The target was the HTH La-type RNA-binding domain of La protein 2 from Arabidopsis thaliana: SSFNEETAKKLLTQVEFYFSDSNLPTDGFLNREVTKSKDGLVSLPLVCSFSRMRNLLGLGNINREDIPPRIVEEVANLLRTSDFLKVSNNGQRIGRGTKLSKPE

The starting antibody Fv, numbered sequentially along each chain, was: VH: QVQLVQSGAEVKKPGASVKVSCKAFGYTFIFHSLHWVRQAPGQGLEWVGWIFPGDGEKNYAQKFQGRVTMTRDTSISTAYMELSRLRSDDTAVYYCARAIFSVDALDIWGQGTMVTVSS VL: DIQMTQSPSSVSASVGDRVTIACRASESVGKGLNWYQQRPGKAPQLLIYAADMLQSGVPSRFSGSGSGTDFTLTINSLQPEDFATYYCQQVWDKHHTFGGGTKLEIK

A model of the two together, with the target as the first chain:
């Protein structure tokens, strides 16, 4: 992808953490976004706008609406390499490819 | 459960340095930024900065540039804030706090560490 | 840095009252605004994040509203435990800033 190897690893690891069994059940904001979605996928521009993601992507103070579409496309392509994540066909939404490990 | 436990109170002379520790329990230390906020007696909250423990990336309030250093030891899930060239107006309670990564809200706070700077 | 101005600096109210606290940013912070409660001698506690999202465990009598530069924290039917100092915080800019605080006192 267009990211250097170190940045690509950080981005991928960070997004996998957001949707992980260890984070998603306890992250009220992100969990609400997932629950509102019929297929469990949430806006990738939204995820790119989280402060850690903005730092990794070299973005300043920016709303999700203003994130350059090229950056969203590049992140989507990177996230498609994950065995864990699911990216929508148009690259605009992101989530888990597998269900949460239940407790019940 | 999820908590932050800070080191004990410090009394320092002007010109000295202080290093406050903050140990995290019950969550994945490397994925949440950890913030430092101080409060002088009878005053409001003042943001000092944050560290991202995963890679050590830091961001300091302008007022503290050149005097504050934030570090961490991921093997013991502990963050540190060091403030140098202390002066009397650095007397404050120093808090560490975990941020919710998606919204940068400080949802877990340490108990606070009183740092007193007096001659 | 973005300046956060809270008003009023203090308010005196009775149990059962409705109290409104304002927070104004010097430039737009979107929805990047949090509210904290601090009781005397205690660490602050998160009440509201993202301007209007209630933190888990916070009573529903607390609510937040606003976006951009003007924000409000409302406490409906004030309870004895609500007498505390309240702070807003913007987290839009990389240098986060707190408001000066609003002390809520029992009348």
């Amino acid at each position: 992808s267009s990211f250097n190897e170190e940045t690509a690893k950080k981005l991928l690891t960070q997004v996998e953490f957001y949707f992980s069994d260890s984070n998603l059940p306890t992250d009220g904001f992100l969990n609400r976004e997932v629950t509102k979605s019929k297929d469990g996928l949430v806006s990738l521009p939204l995820v790119c706008s989280f402060s850690r993601m903005r730092n990794l992507l070299g973005l300043g103070n920016i709303n999700r609406e203003d994130i350059p579409p090229r950056i969203v496309e590049e992140v989507a392509n990177l996230l498609r390499t994950s065995d864990f994540l699911k990216v929508s066909n148009n690259g605009q939404r992101i989530g888990r490819g597998t269900k949460l490990s239940k407790p019940e | 459960q999820v908590q932050l436990v800070q080191s004990g109170a410090e009394v320092k002379k002007p010109g000295a340095s202080v290093k406050v520790s903050c140990k995290a329990f019950g969550y994945t230390f490397i994925f949440h930024s950890l913030h430092w906020v101080r409060q002088a007696p009878g005053q409001g909250l003042e943001w000092v900065g944050w560290i991202f423990p995963g890679d050590g990336e830091k961001n300091y309030a302008q007022k503290f540039q050149g005097r504050v250093t934030m570090t961490r030891d991921t093997s013991i899930s502990t963050a540190y804030m060091e403030l140098s060239r202390l002066r009397s107006d650095d007397t404050a309670v120093y808090y560490c706090a975990r941020a919710i990564f998606s919204v940068d809200a400080l949802d877990i706070w340490g108990q606070g560490t009183m740092v007193t700077v007096s001659s | 840095d973005i300046q956060m101005t809270q008003s009023p600096s203090s308010v005196s109210a009775s149990v059962g009252d409705r109290v409104t606290i304002a927070c104004r940013a010097s430039e737009s912070v979107g929805k990047g605004l949090n509210w904290y409660q601090q009781r005397p001698g205690k660490a602050p506690q998160l009440l509201i994040y993202a301007a209007d999202m209630l933190q888990s465990g916070v009573p529903s009598r607390f609510s937040g509203s606003g976006s951009g530069t003007d924000f409000t924290l409302t406490i409906n039917s004030l309870q004895p435990e609500d007498f505390a100092t309240y702070y807003c915080q913007q987290v839009w800019d990389k240098h986060h800033t707190f408001g000066g605080g609003t002390k809520l006192e029992i009348k």

All structures and binding effects here are model predictions, and experiments might show otherwise.

In the first trial, once isoleucine was introduced in place of heavy-chain Thr28 and threonine in place of heavy-chain Val103, the predicted interaction persisted essentially unaltered. Thr28 had rested against target Phe17, whereas isoleucine only grazed it and target Ser22. Threonine, similar in shape to valine, kept the contact with target Phe29. The starting design remained the baseline.

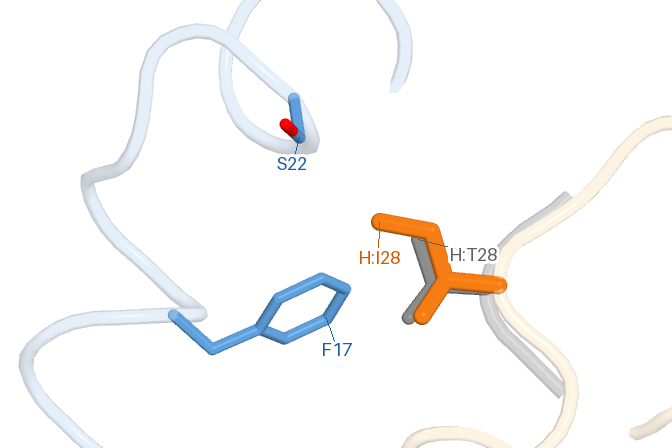
Isoleucine in place of heavy-chain Thr28 is shown near target Phe17 and Ser22, with the old side chain gray, the new one orange and target residues blue. Only one of the repeated predictions is pictured each time, with dashes for its possible hydrogen bonds; the discussion ignores those that don't recur across predictions.

With leucine in place of heavy-chain Thr28 and arginine in place of light-chain Gly32, predicted binding appeared enhanced. Leucine still lay against target Phe17, now joined by heavy-chain His32. Where glycine had made no stable contact, arginine hydrogen-bonded to the backbone of target Ile62, despite the nearby positive charge of target Arg54. Either substitution may have helped, and both entered the baseline.

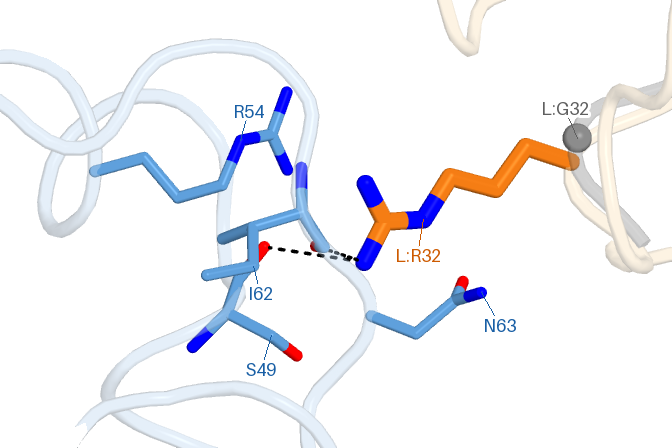
Arginine in place of light-chain Gly32 is shown with target Ser49, Arg54, Ile62 and Asn63.

Introducing tyrosine in place of heavy-chain Phe31 and phenylalanine in place of light-chain Met53 slightly lowered predicted affinity. Tyrosine kept target Phe17 but lost target Thr13, and heavy-chain Leu28 came away from Phe17. The new phenylalanine met target Phe29 as well as methionine's partner, target Arg32, apparently without making up for those losses. Neither was kept.

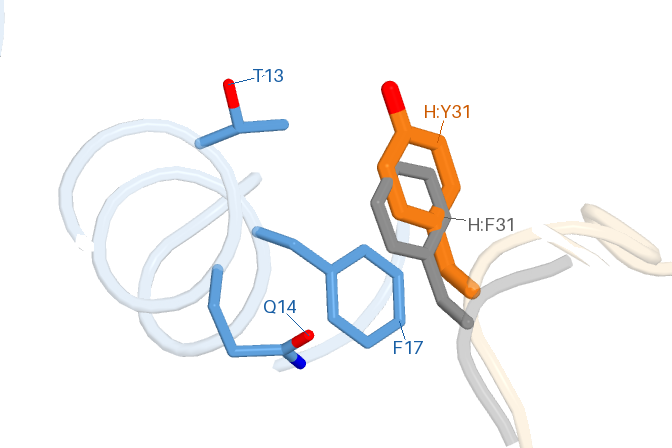
Tyrosine in place of heavy-chain Phe31 is shown with target Thr13, Gln14 and Phe17.

Isoleucine in place of heavy-chain His32, with glutamate in place of heavy-chain Ser102, was predicted to be a strongly affinity-enhancing change. Both kept their target partners, Phe17 for isoleucine and Phe29 and Phe50 for glutamate, although glutamate brought a like charge near target Asp27. The gain may have arisen elsewhere: the heavy-chain Phe31 backbone hydrogen-bonded to target Gln14, heavy-chain Trp50 met target Asn55, and heavy-chain Asp104 formed a salt bridge with target Arg54. This variant became the baseline.

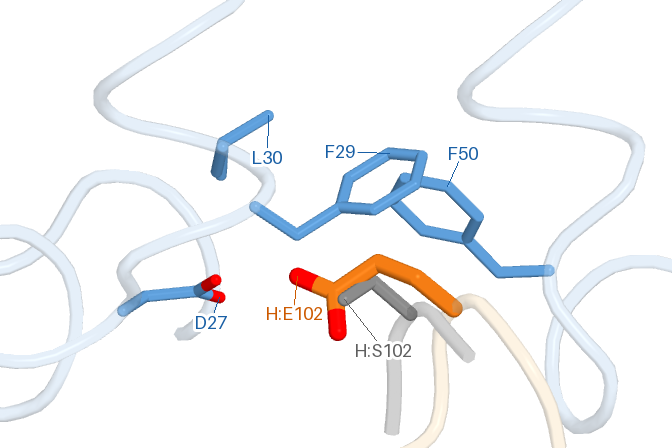
Glutamate in place of heavy-chain Ser102 is shown with target Asp27, Phe29 and Phe50.

In the variant with histidine in place of heavy-chain Ile32 and serine in place of light-chain Asp93, the modelled interaction was preserved. Histidine touched target Phe17 more lightly than isoleucine had, and the hydrogen bond to target Gln14 disappeared. Serine, like aspartate, only brushed target Asn61. The baseline stood.

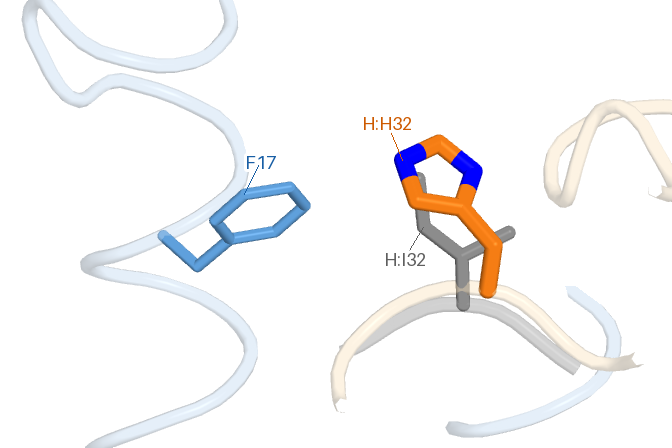
Histidine in place of heavy-chain Ile32 is shown beside target Phe17.

Once serine was introduced in place of both heavy-chain Glu102 and light-chain Asp93, the predicted interaction weakened. Ser102 hydrogen-bonded to target Asp27, but heavy-chain Trp50 and Asp104 lost target Asn55 and Arg54, respectively. Since Ser93 had been tolerated in the preceding trial, losing glutamate was the likelier cause. Neither serine was kept.

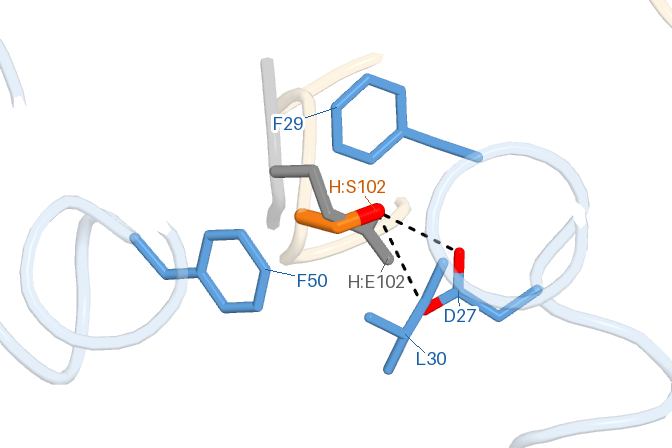
Serine in place of heavy-chain Glu102 is shown with target Asp27, Phe29 and Phe50.

With proline in place of heavy-chain Phe101 and serine in place of light-chain Gly30, computed binding appeared unaffected. Phenylalanine had touched target Phe17, Tyr18, Asn23 and Phe50, whereas proline reached only Tyr18. Serine added a hydrogen bond to target Asn63, perhaps offsetting the lost packing. The baseline was unchanged.

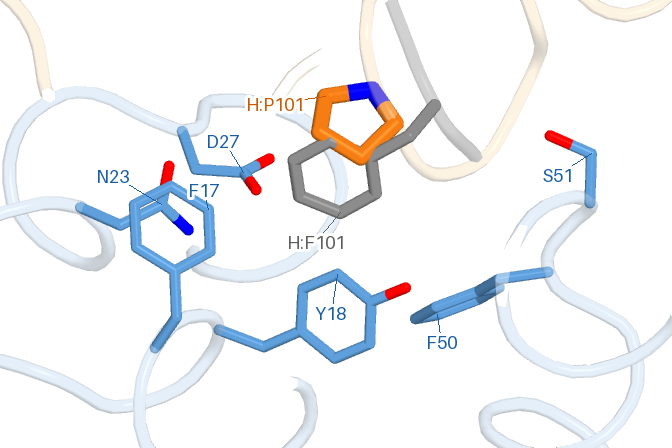
Proline in place of heavy-chain Phe101 is shown with target Phe17, Tyr18, Asn23 and Phe50.

Introducing serine in place of both heavy-chain Glu57 and light-chain Trp92 lowered predicted affinity. Glutamate's salt bridge to target Arg52 became a hydrogen bond, and tryptophan's broad contact with target Asn61, Ile62 and Asn63 shrank to a glancing touch on Asn61. Either loss could have mattered, and the baseline stood.

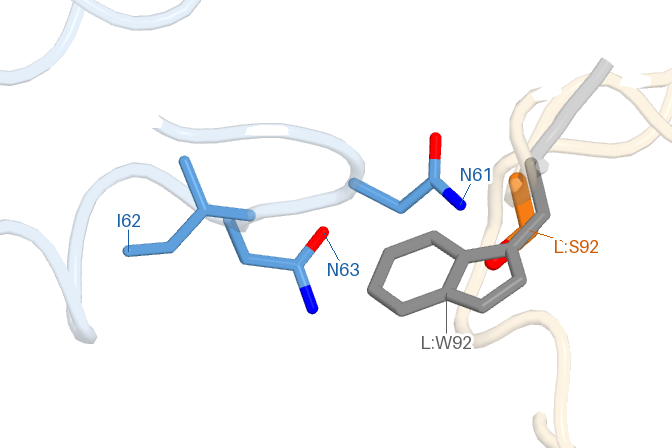
Serine in place of light-chain Trp92 is shown with target Asn61, Ile62 and Asn63.

Valine in place of heavy-chain Ile100, threonine in place of heavy-chain Val103 and serine in place of light-chain Gly30 were together predicted to be affinity-neutral. Position 100 made no lasting target contact either way, threonine preserved the packing on target Phe29, and serine again hydrogen-bonded to target Asn63. None was carried forward.

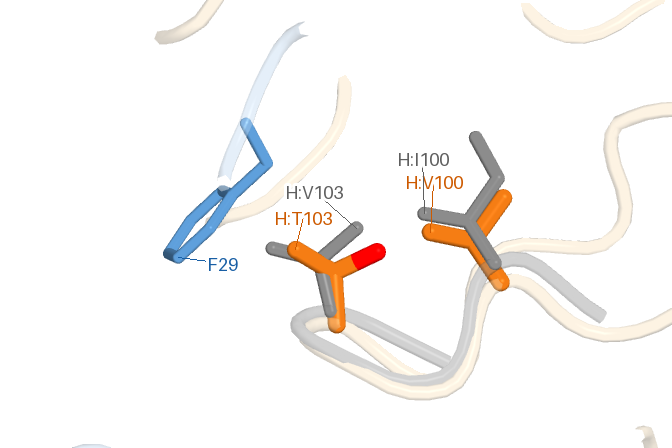
Threonine in place of heavy-chain Val103 and valine in place of heavy-chain Ile100 are shown with target Phe29.

In the variant with threonine in place of heavy-chain Phe31 and glutamate in place of both heavy-chain Asp55 and light-chain Arg32, the predicted interaction was greatly weakened. Glu55 retained the salt bridges to target Lys10 and Arg52, and Glu32 gained one to target Arg64. However, position 31 lost target Thr13, while heavy-chain Leu28 and Ile32 lost target Ser22 and Phe17, respectively. Lost packing or the charge reversal may have been responsible, and the variant was dropped.

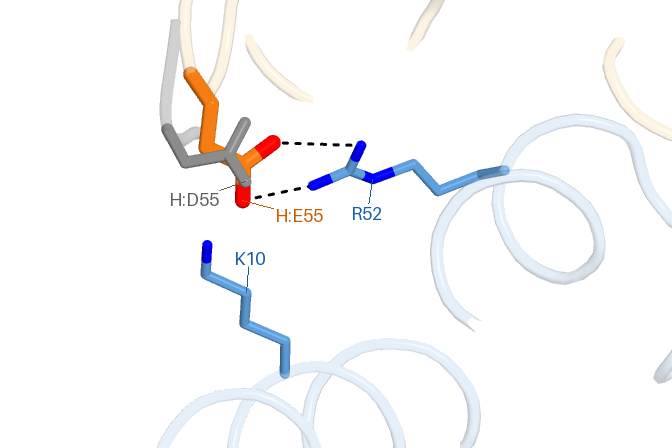
Glutamate in place of heavy-chain Asp55 is shown with target Lys10 and Arg52.

Once tyrosine was introduced in place of heavy-chain Phe52 and lysine in place of heavy-chain Phe101, the modelled interaction weakened. Tyrosine stayed against target Arg52 and added a hydrogen bond to target Gln14. Lysine lost target Phe50 but formed a hydrogen bond to target Asn23 and a salt bridge to target Asp27. Burying a charge among aromatic rings may have cost more than these bonds returned. The baseline stood.

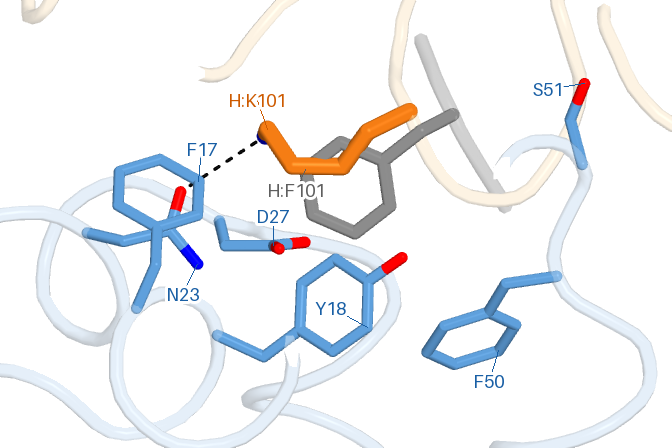
Lysine in place of heavy-chain Phe101 is shown with target Phe17, Tyr18, Asn23 and Asp27.

With threonine in place of heavy-chain Glu57 and serine in place of heavy-chain Glu102, predicted binding appeared diminished. Short, neutral threonine could not keep the salt bridge to target Arg52. Serine again bonded to target Asp27 while heavy-chain Asp104 lost target Arg54. Neither substitution was retained.

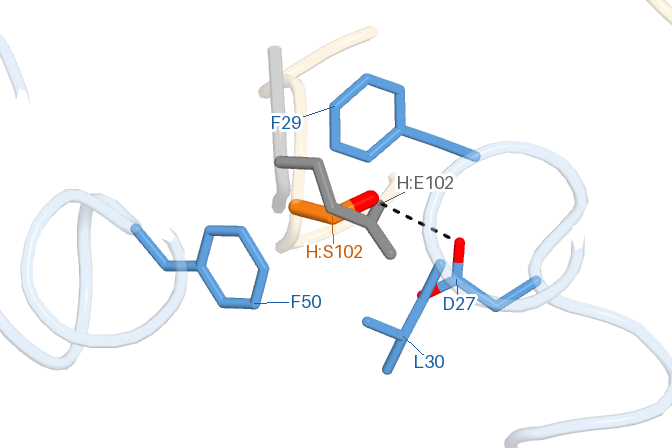
Serine in place of heavy-chain Glu102 is shown near target Asp27, Phe29, Leu30 and Phe50.

Introducing glutamine in place of heavy-chain Phe31 and tyrosine in place of heavy-chain Glu57 lowered computed affinity. Glutamine kept target Phe17, but the contacts with target Thr13 and Gln14 vanished. Tyrosine hydrogen-bonded to target Asn55 but had no charge to pair with target Arg52. The baseline was unchanged.

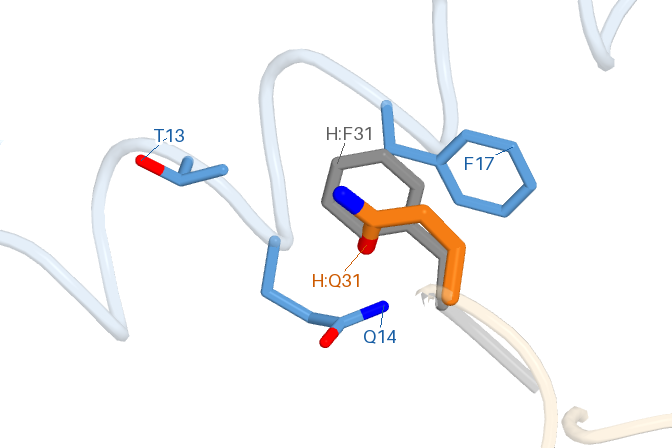
Glutamine in place of heavy-chain Phe31 is shown with target Thr13, Gln14 and Phe17.

Proline in place of heavy-chain Phe101, with serine in place of both heavy-chain Glu102 and light-chain Gly30, was predicted to be an affinity-enhancing change. Proline again touched only target Tyr18, but Ser102 now bonded to target Asp27 through both backbone and side chain, and heavy-chain Ile100 settled against Asp27. Light-chain Ser30 and Arg32 both bonded to target Asn63. Pro101 and Ser30 had been neutral alongside Glu102, so Ser102 made the difference here, perhaps because proline reshaped the loop to suit it. All three entered the baseline.

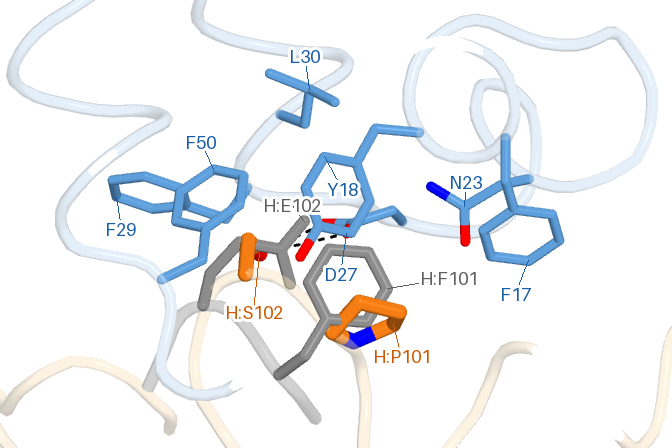
Proline in place of heavy-chain Phe101 and serine in place of heavy-chain Glu102 are shown with target Tyr18, Asp27, Phe29 and Phe50.

In the variant with tryptophan in place of heavy-chain Asp55 and lysine in place of light-chain Trp92, the predicted interaction was preserved. Position 55 traded its salt bridges for packing against target Lys10 and Leu56, while position 92 kept target Asn61 but lost Ile62 and Asn63. The new nonpolar contact may have compensated. Neither was kept.

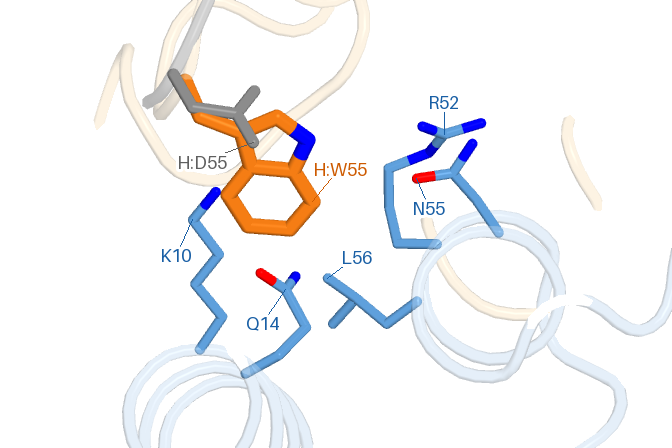
Tryptophan in place of heavy-chain Asp55 is shown with target Lys10, Arg52 and Leu56.

Once lysine was introduced in place of heavy-chain Phe31 and aspartate in place of heavy-chain Glu57, the computed interaction persisted at about the same strength. Lysine kept the contacts with target Phe17 and Gln14 and hydrogen-bonded to target Thr13. The shorter aspartate scarcely reached target Arg52, and the contacts did not clearly explain why losing that salt bridge was tolerated. The baseline stood.

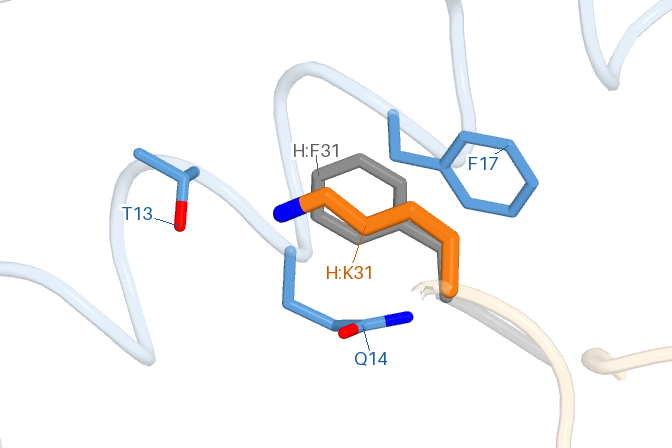
Lysine in place of heavy-chain Phe31 is shown with target Thr13, Gln14 and Phe17.

The best design differed from the start by heavy-chain Leu28, Ile32 and Pro101 and light-chain Ser30 and Arg32. It had a confidently modelled interface and was predicted to bind far better: VH: QVQLVQSGAEVKKPGASVKVSCKAFGYLFIFISLHWVRQAPGQGLEWVGWIFPGDGEKNYAQKFQGRVTMTRDTSISTAYMELSRLRSDDTAVYYCARAIPSVDALDIWGQGTMVTVSS VL: DIQMTQSPSSVSASVGDRVTIACRASESVSKRLNWYQQRPGKAPQLLIYAADMLQSGVPSRFSGSGSGTDFTLTINSLQPEDFATYYCQQVWDKHHTFGGGTKLEIK

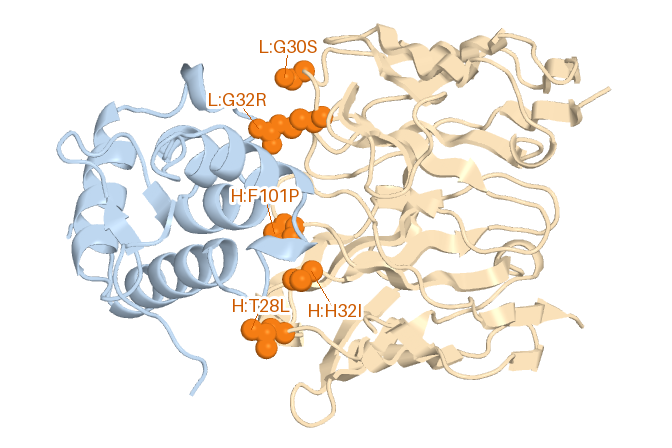
The whole final complex is shown with the target pale blue, the binder pale orange and side chains that differ from the start as orange spheres.

The predictions favored nonpolar side chains at heavy-chain 28, 31 and 32 around target Phe17, although histidine at 32 and lysine at 31 were tolerated. Heavy-chain 100 to 103 covered target Tyr18, Asp27, Phe29 and Phe50, and were best chosen together: glutamate at 102 suited Phe101, whereas serine did better with Pro101 and light-chain Ser30. Acidic heavy-chain 55 and 57 complemented the target's Lys10 and Arg52 patch. The target loop from Asn61 to Asn63 was served by hydrogen-bonding side chains at light-chain 30 and 32 and a large one at light-chain 92. Judging from combined substitutions, the predictions argued against an uncharged residue at heavy-chain 57, lysine at heavy-chain 101, and replacements at heavy-chain 31 that let go of target Thr13.